Side-chain changes in a minibinder against a peptidase S26 domain-containing protein

The target is a peptidase S26 domain-containing protein from Actinomycetota.

Target sequence: MSGNQAPRGWPLRIFRVDGESMRPTLSPGGWLVGFRDGREPKRDQIRVFRDPSKSTRWLVKRVGDVQPSSHGAIFEARSDNPRARYASDSHDFGPVRAEGSYRVVWRFAGRQPR

Starting binder sequence: NEEEKVAREFGKAIVKFAVKGGEPKKYVRYQDKNGNVRETPFSEKNREYLRIIYKIVSSDNPPSEKQKKELLKAARAIADFAVENMPIEEVIS

A model of the two together, with the target as the first chain:
Amino acid sequence: MSGNQAPRGWPLRIFRVDGESMRPTLSPGGWLVGFRDGREPKRDQIRVFRDPSKSTRWLVKRVGDVQPSSHGAIFEARSDNPRARYASDSHDFGPVRAEGSYRVVWRFAGRQPR
Amino acid sequence: NEEEKVAREFGKAIVKFAVKGGEPKKYVRYQDKNGNVRETPFSEKNREYLRIIYKIVSSDNPPSEKQKKELLKAARAIADFAVENMPIEEVIS
Repeated sequence: MSGNQAPRGWPLRIFRVDGESMRPTLSPGGWLVGFRDGREPKRDQIRVFRDPSKSTRWLVKRVGDVQPSSHGAIFEARSDNPRARYASDSHDFGPVRAEGSYRVVWRFAGRQPR
Repeated sequence: NEEEKVAREFGKAIVKFAVKGGEPKKYVRYQDKNGNVRETPFSEKNREYLRIIYKIVSSDNPPSEKQKKELLKAARAIADFAVENMPIEEVIS
């Protein structure tokens, strides 16, 4: 990145959770603080990334298996909720590149936990 | 434990963003949904919380039990500030 470009991709982003696939860990209406971290995903982290099937939206999933690749680390994305019938994950869209993802470093329960 | 661990990781991240030369910034800058740069001031109370976070997370020593309690309180205050003031993205789980 040259020194003449405006800063992009603030290291922190705030996300509001919608959907059921990460219950009971995350509930709809909850808040997440994400830190941009594309370098070393680890199993059991929670990460926010662009939906590979629909790049206009963000997804949040649990990090499963991690592998290196020629374009940086990649990981399997998994739902915590076994009952989330329509939620896409890596079974549907394959592994996700860690580059450009946000590691969830804090979460607020906006609704009742569990 | 886990909540304290999360607060320490958050504290390390936020200090890189909000503290320069050991001194909390007066404002946080961010891009809104339209790409416009916005500035939001830290209150003096939040700047004091940032000093607490910085002191604890910059130390090579593990925090004491009192420091863990202080860190958790300070980190929660800064996270609340971020939720109230920074752009919020929707995420689908």

All structures here are computed, and every effect on binding is a prediction drawn from them rather than a measurement.

1. The starting binder, the first parent sequence, is changed by p.Pro87Met and p.Glu90Met, and a large impairment of binding is predicted. In the parent, loop residue Pro87 grazes target Ile14, and Glu90 in strand 3 lies near the like-charged target Asp18. Removing that repulsion might seem helpful, but the variant cannot be placed reliably on the target, so its contacts offer no explanation. Neither change is kept.

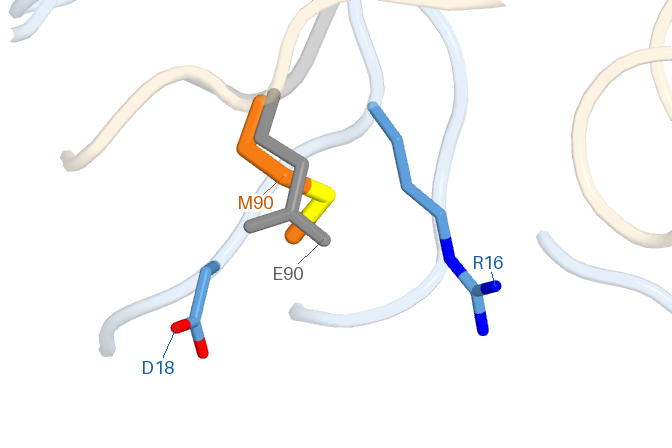
The p.Glu90Met site beside target Arg16 and Asp18, with the old side chain in gray, the new one in orange and target residues in blue. Only one of the repeated predictions is pictured each time, with dashes for its possible hydrogen bonds; a bond that most other predictions lack is treated as absent in the text.

2. When it comes to p.Glu90Arg with p.Val91Leu, predicted binding gets far worse. Val91 of strand 3 nestles among target Phe15, Val17, Val48, Trp58, Leu59 and Val60, while its backbone pairs with target Arg16 and Asp18. Leucine may fit this pocket poorly, outweighing any attraction of Arg90 to target Asp18. However, no dependable complex emerges, and both variants lacking Glu90 fare badly, so either change could be responsible. The parent stands.

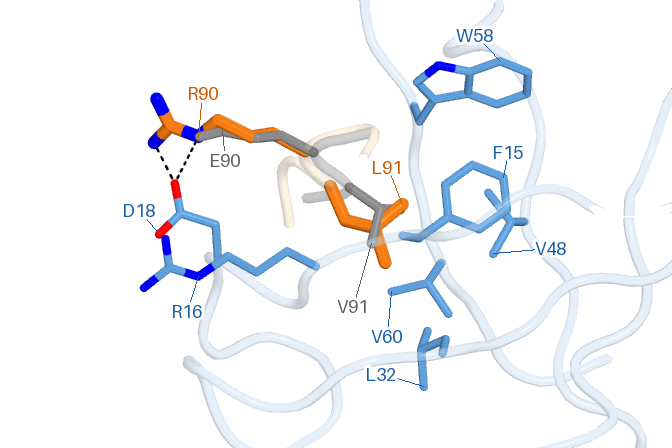
The p.Val91Leu and p.Glu90Arg sites among target Phe15, Arg16, Asp18, Val48, Trp58 and Val60.

3. The modeled affinity of the p.Arg76Val variant seems about the same as that of the parent sequence. Both side chains rest against target Trp106 from helix 3, suggesting that this contact needs nonpolar atoms more than charge. Binder Val37 also reaches target Pro7, without evident benefit, and Arg76 is retained.

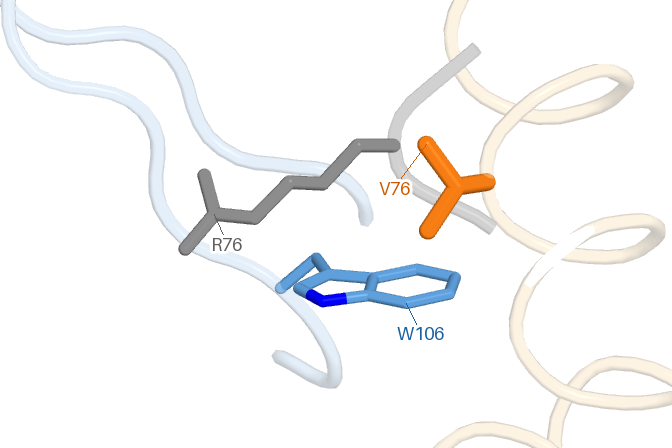
The p.Arg76Val site beside target Trp106.

4. Of the parent sequence and the p.Val6Gln variant, the better predicted binder is the variant, by far. Val6 in helix 1 lies against target Trp106. Glutamine preserves that contact and adds a hydrogen bond to the backbone of target Arg107, while binder Ala79 joins the packing around the tryptophan. The gain plausibly comes from an amide long enough to reach the target backbone. Gln6 is carried forward.

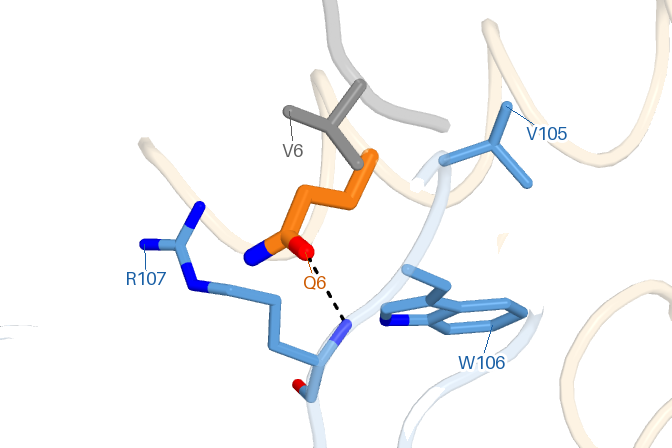
The p.Val6Gln site with target Val105, Trp106 and Arg107.

5. If the binder takes on p.Arg29Leu and p.Phe81Tyr, its engagement with the target is expected to be impaired. Arg29 in strand 1 forms a backbone hydrogen bond with target Trp10, whereas Leu29 only brushes target Arg8, Gly9 and Trp10. In helix 3, Tyr81 loses the faint contact of Phe81 with that tryptophan. The missing bond is a possible cause, though the changes are not separated. Both are discarded.

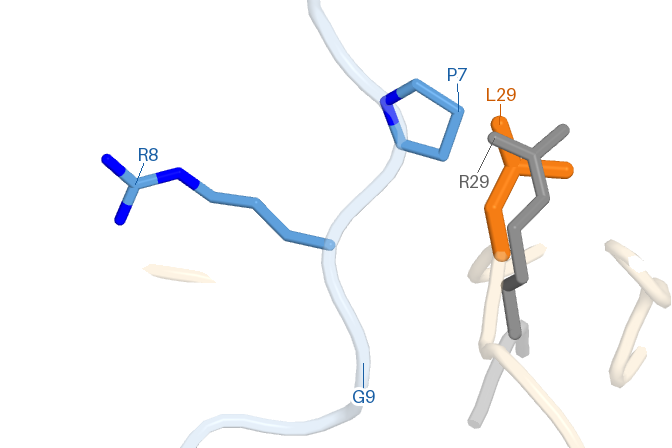
The p.Arg29Leu site near target Pro7, Arg8 and Gly9.

6. The binder is changed by p.Ala82Gln and p.Ile92Val, and weaker predicted binding follows. Gln82 in helix 3 packs against target Ile14, which alanine hardly reaches. In strand 3, Val92 retains isoleucine's backbone bonds to target Trp58 and Val60 and its contact with target Leu59. These contacts do not explain the decline, and the parent is unchanged.

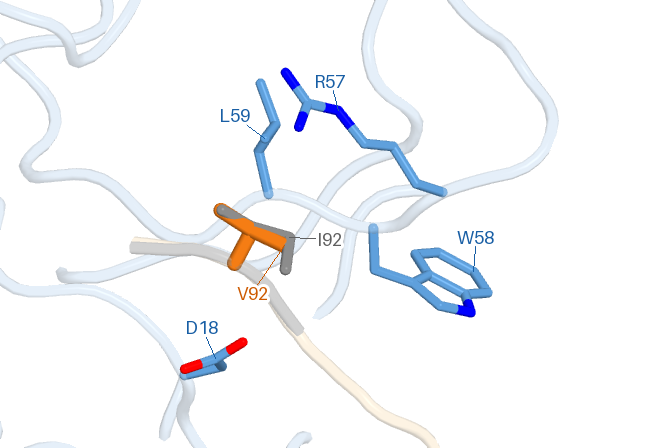
The p.Ile92Val site with target Asp18, Arg57, Trp58 and Leu59.

7. As for p.Gln6Leu, modeled binding gets worse. Leucine meets target Val105 instead of Trp106, and its side chain cannot hydrogen-bond to the backbone of target Arg107. Binder Leu72 also parts from target Trp106. With both valine and leucine behind glutamine, the polar amide appears to matter more than size alone. Gln6 stays.

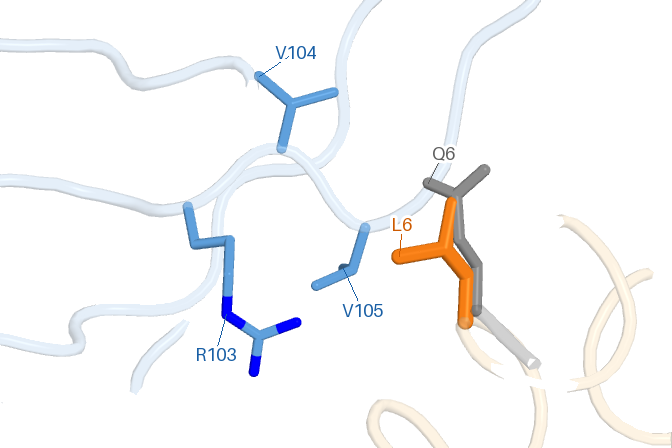
The p.Gln6Leu site near target Arg103, Val104 and Val105, with the old binder superimposed on the new pose.

8. With p.Leu72Val and p.Met86Ala, computed affinity is lower than that of the parent sequence. Leu72 in helix 3 leans on target Trp106, which valine scarcely reaches. Loop residue Met86 covers target Trp10 and Leu12, whereas alanine merely skims target Ile14. Both truncations remove hydrophobic packing, so either may contribute, and neither is adopted.

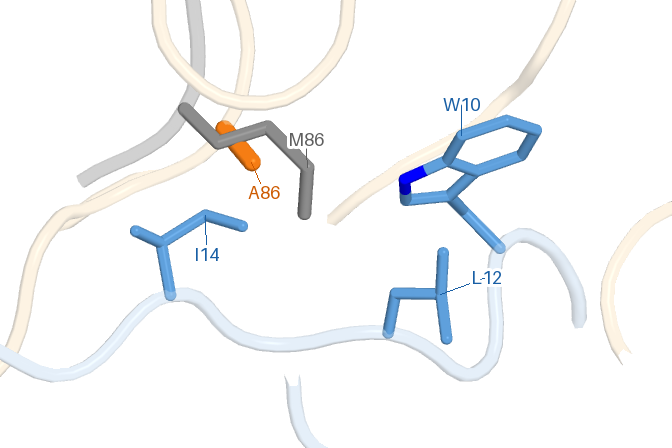
The p.Met86Ala site with target Trp10, Leu12 and Ile14.

9. Between the parent sequence and the variant with p.Arg29Tyr and p.Phe81Ile, the better predicted binder is the parent, which is retained. Tyr29 lacks the backbone bond to target Trp10, and Ile81 has no consistent target contact. Binder Tyr30 gains packing on that tryptophan as binder Phe42 loses it. The result echoes variant 5, but again either position could account for it.

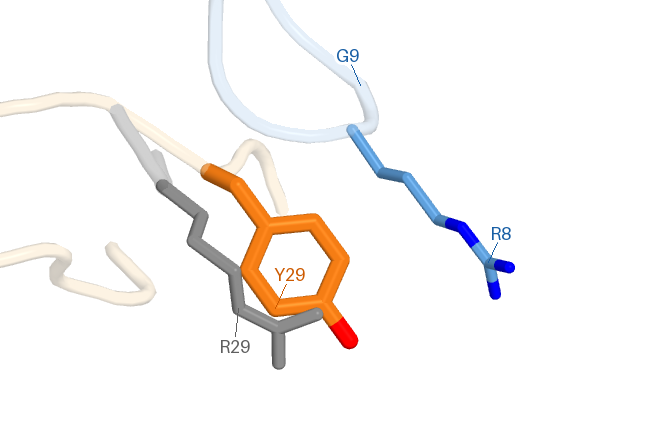
The p.Arg29Tyr site beside target Arg8 and Gly9.

10. If the binder takes on p.Phe17Leu, its predicted engagement is roughly preserved. Leucine keeps this helix 1 position against target Pro11 and adds target Leu12. Around target Trp10, binder Gln31 gains contact, while binder Ile14 and Val28 lose their packing and Arg29 its backbone bond. Gains and losses may cancel, which also suggests that this bond is not indispensable. Phe17 remains.

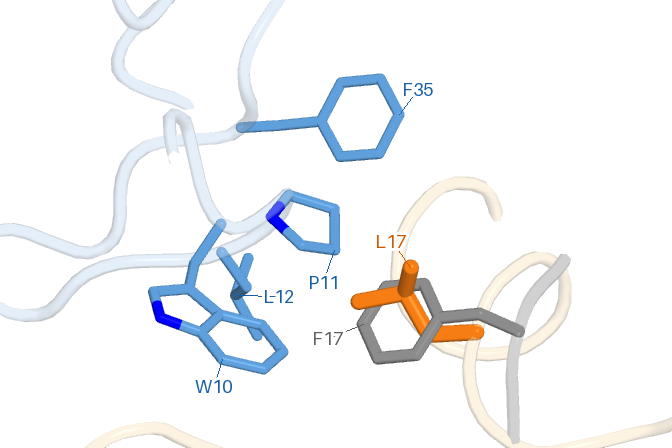
The p.Phe17Leu site among target Trp10, Pro11, Leu12 and Phe35.

11. The binder is changed by p.Glu9Trp and p.Ile88Val, and the predicted consequence is enhanced binding. In helix 1, position 9 trades a salt bridge with target Arg103 for packing across target Phe35, Asp37, Arg103 and Val105. Loop residue Val88 keeps isoleucine's contacts with target Ile14 and Trp31 and adds target Arg16. Binder Gln6 shifts to target Val105, binder Phe10 gains target Leu12, and binder Ala7 leaves target Trp106. The broad indole may bury more surface, but neither change can be credited alone. Both enter the parent sequence.

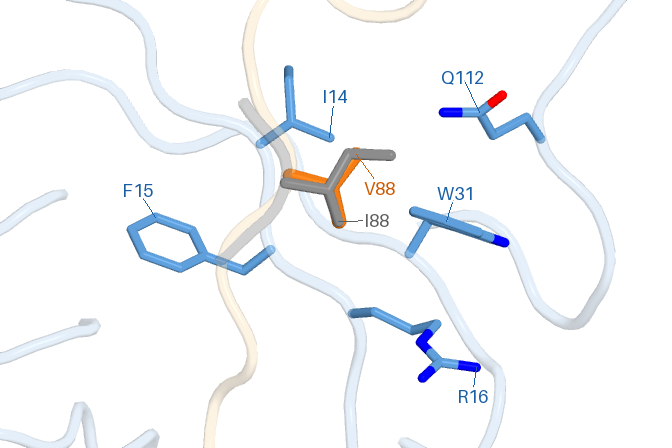
The p.Ile88Val site with target Ile14, Phe15, Arg16 and Trp31.

12. When it comes to p.Phe17Val, computed binding gets worse. In the current parent, Phe17 spans target Trp10, Pro11 and Phe35, of which valine retains only Pro11. Binder Trp9 also loses target Phe35, although binder Glu2 gains a salt bridge to target Arg107. Since leucine is tolerated in an earlier parent, the position probably needs reach more than aromaticity. The change is dropped.

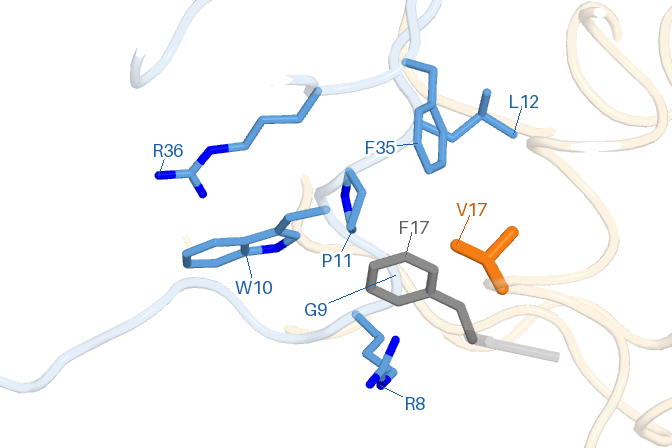
The p.Phe17Val site with target residues including Trp10, Pro11, Leu12 and Phe35.

13. The p.Glu89Asn variant appears far lower in predicted affinity than the parent sequence. Glu89 in strand 3 forms a salt bridge with target Arg13. Asparagine keeps the backbone pairing with target Ile14 and Arg16 and the packing on target Phe15, and even adds a bond to the target Ile14 backbone, but offers Arg13 only a neutral hydrogen bond. Loss of the charge pair is the likeliest cause, although helix 1 contacts also shift. Glu89 is kept.

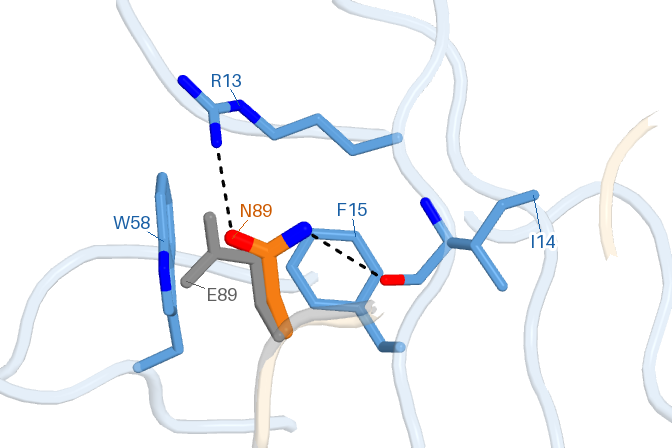
The p.Glu89Asn site with target Arg13, Ile14, Phe15 and Trp58.

14. Of the parent sequence and the variant with p.Ile14Phe and p.Tyr30Phe, the parent is predicted to bind far better. Binder Ile14 in helix 1 contacts target Trp10, Pro11, Leu12 and Phe35, but phenylalanine holds only Leu12. In strand 1, Phe30 retains little of tyrosine's contact with target Trp10, and binder Trp9 loses target Phe35 and Arg103. A bulky ring at position 14 may disturb the local fit, though the lost hydroxyl could also matter. Neither change is kept.

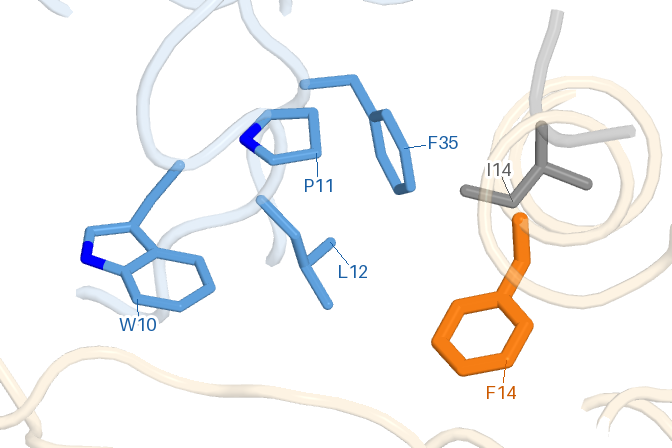
The p.Ile14Phe site among target Trp10, Pro11, Leu12 and Phe35.

15. Should the binder take on p.Trp9Glu and p.Ile92Ser, its engagement is expected to weaken. Glu9 recovers the salt bridge with target Arg103 at the cost of tryptophan's wider packing. Ser92 maintains the backbone bonds to target Trp58 and Val60 but loses target Leu59. Reduced nonpolar contact at either site could explain the result, and the parent stands.

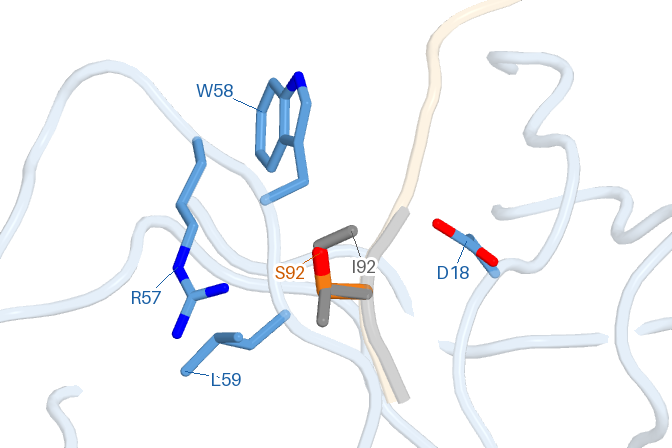
The p.Ile92Ser site with target Asp18, Arg57, Trp58 and Leu59.

16. The binder is changed by p.Ile14Ala and p.Glu89Leu, and a large loss of modeled binding follows. Alanine reduces isoleucine's packing to glancing contact with target Trp10 and Phe35. Leu89 keeps the backbone pairing and lies against target Arg13 and Phe15, but forms no salt bridge. This agrees with variant 13 on the value of the charge, although the truncation may contribute too. Both are set aside.

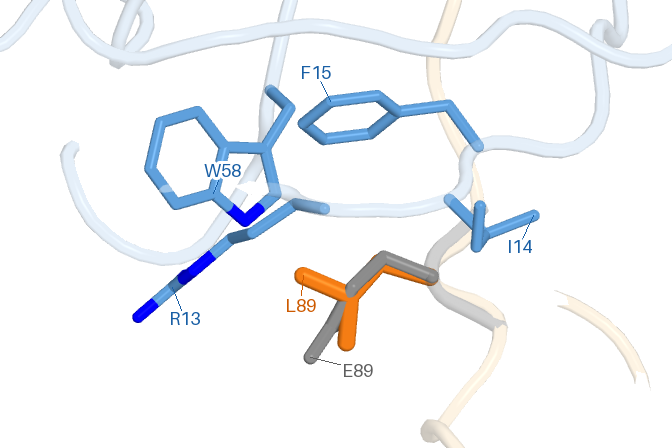
The p.Glu89Leu site with target Arg13, Ile14, Phe15 and Trp58.

17. The computed affinity of the p.Val28Phe variant is higher than that of the parent sequence. Val28 in strand 1 touches target Trp10, whereas phenylalanine settles on target Leu12, where its larger ring may cover more hydrophobic surface. The benefit could be partly indirect: binder Glu2 gains a salt bridge to target Arg107, and Gln6 returns to target Trp106 and Arg107, although binder Trp9 loses target Phe35 and binder Phe10 loses target Leu12. Phe28 is carried forward.

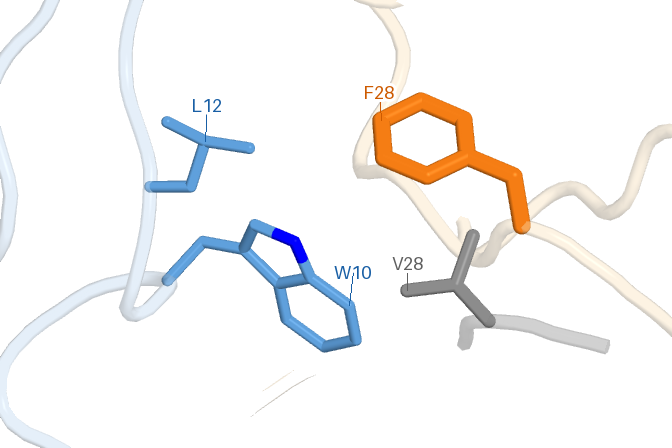
The p.Val28Phe site beside target Trp10 and Leu12.

The best design overall carries p.Val6Gln, p.Glu9Trp, p.Val28Phe and p.Ile88Val, and is predicted to bind far better than the starting binder, through a confidently modeled interface.

Final binder sequence: NEEEKQARWFGKAIVKFAVKGGEPKKYFRYQDKNGNVRETPFSEKNREYLRIIYKIVSSDNPPSEKQKKELLKAARAIADFAVENMPVEEVIS

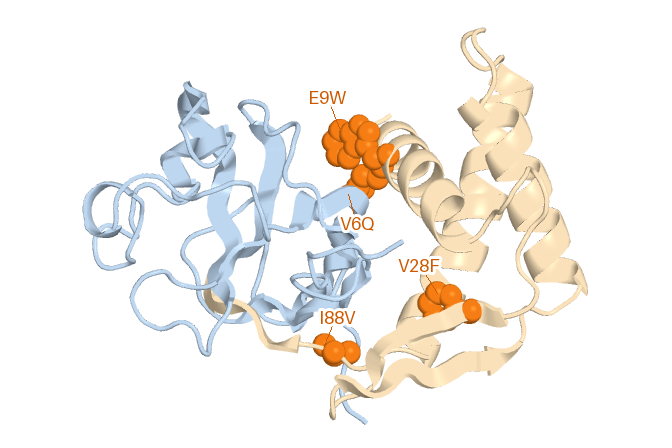
The whole final complex, with the target in pale blue, the binder in pale orange and side chains that differ from the start as orange spheres.

The predictions favor a binder whose terminal strand pairs with the target backbone at Ile14, Arg16 and Asp18 on one side and Trp58 and Val60 on the other. Along that strand, the clearest preference is for a negative charge at position 89, facing target Arg13. Glu90, the pocket-filling Val91 and the hydrophobic Ile92 also seem worth preserving, although that evidence comes only from paired changes.

Around target Trp106, the models favor packing from binder helices 1 and 3, including Phe10 and Leu72, with a glutamine at position 6 that can hydrogen-bond to the target backbone. The patch of target Trp10, Pro11, Leu12 and Phe35 appears to want well-sized hydrophobic partners: isoleucine at binder position 14, phenylalanine or leucine at 17, phenylalanine at 28 and probably methionine at 86. Binder Trp9 and Val88 are favored as a pair.

The predictions argue against neutralizing position 89, placing a purely aliphatic residue at 6 or shortening 17 to valine. Less certainly, they disfavor resizing position 14, trimming 72 and 86 together, or replacing Arg29 and Phe81 together.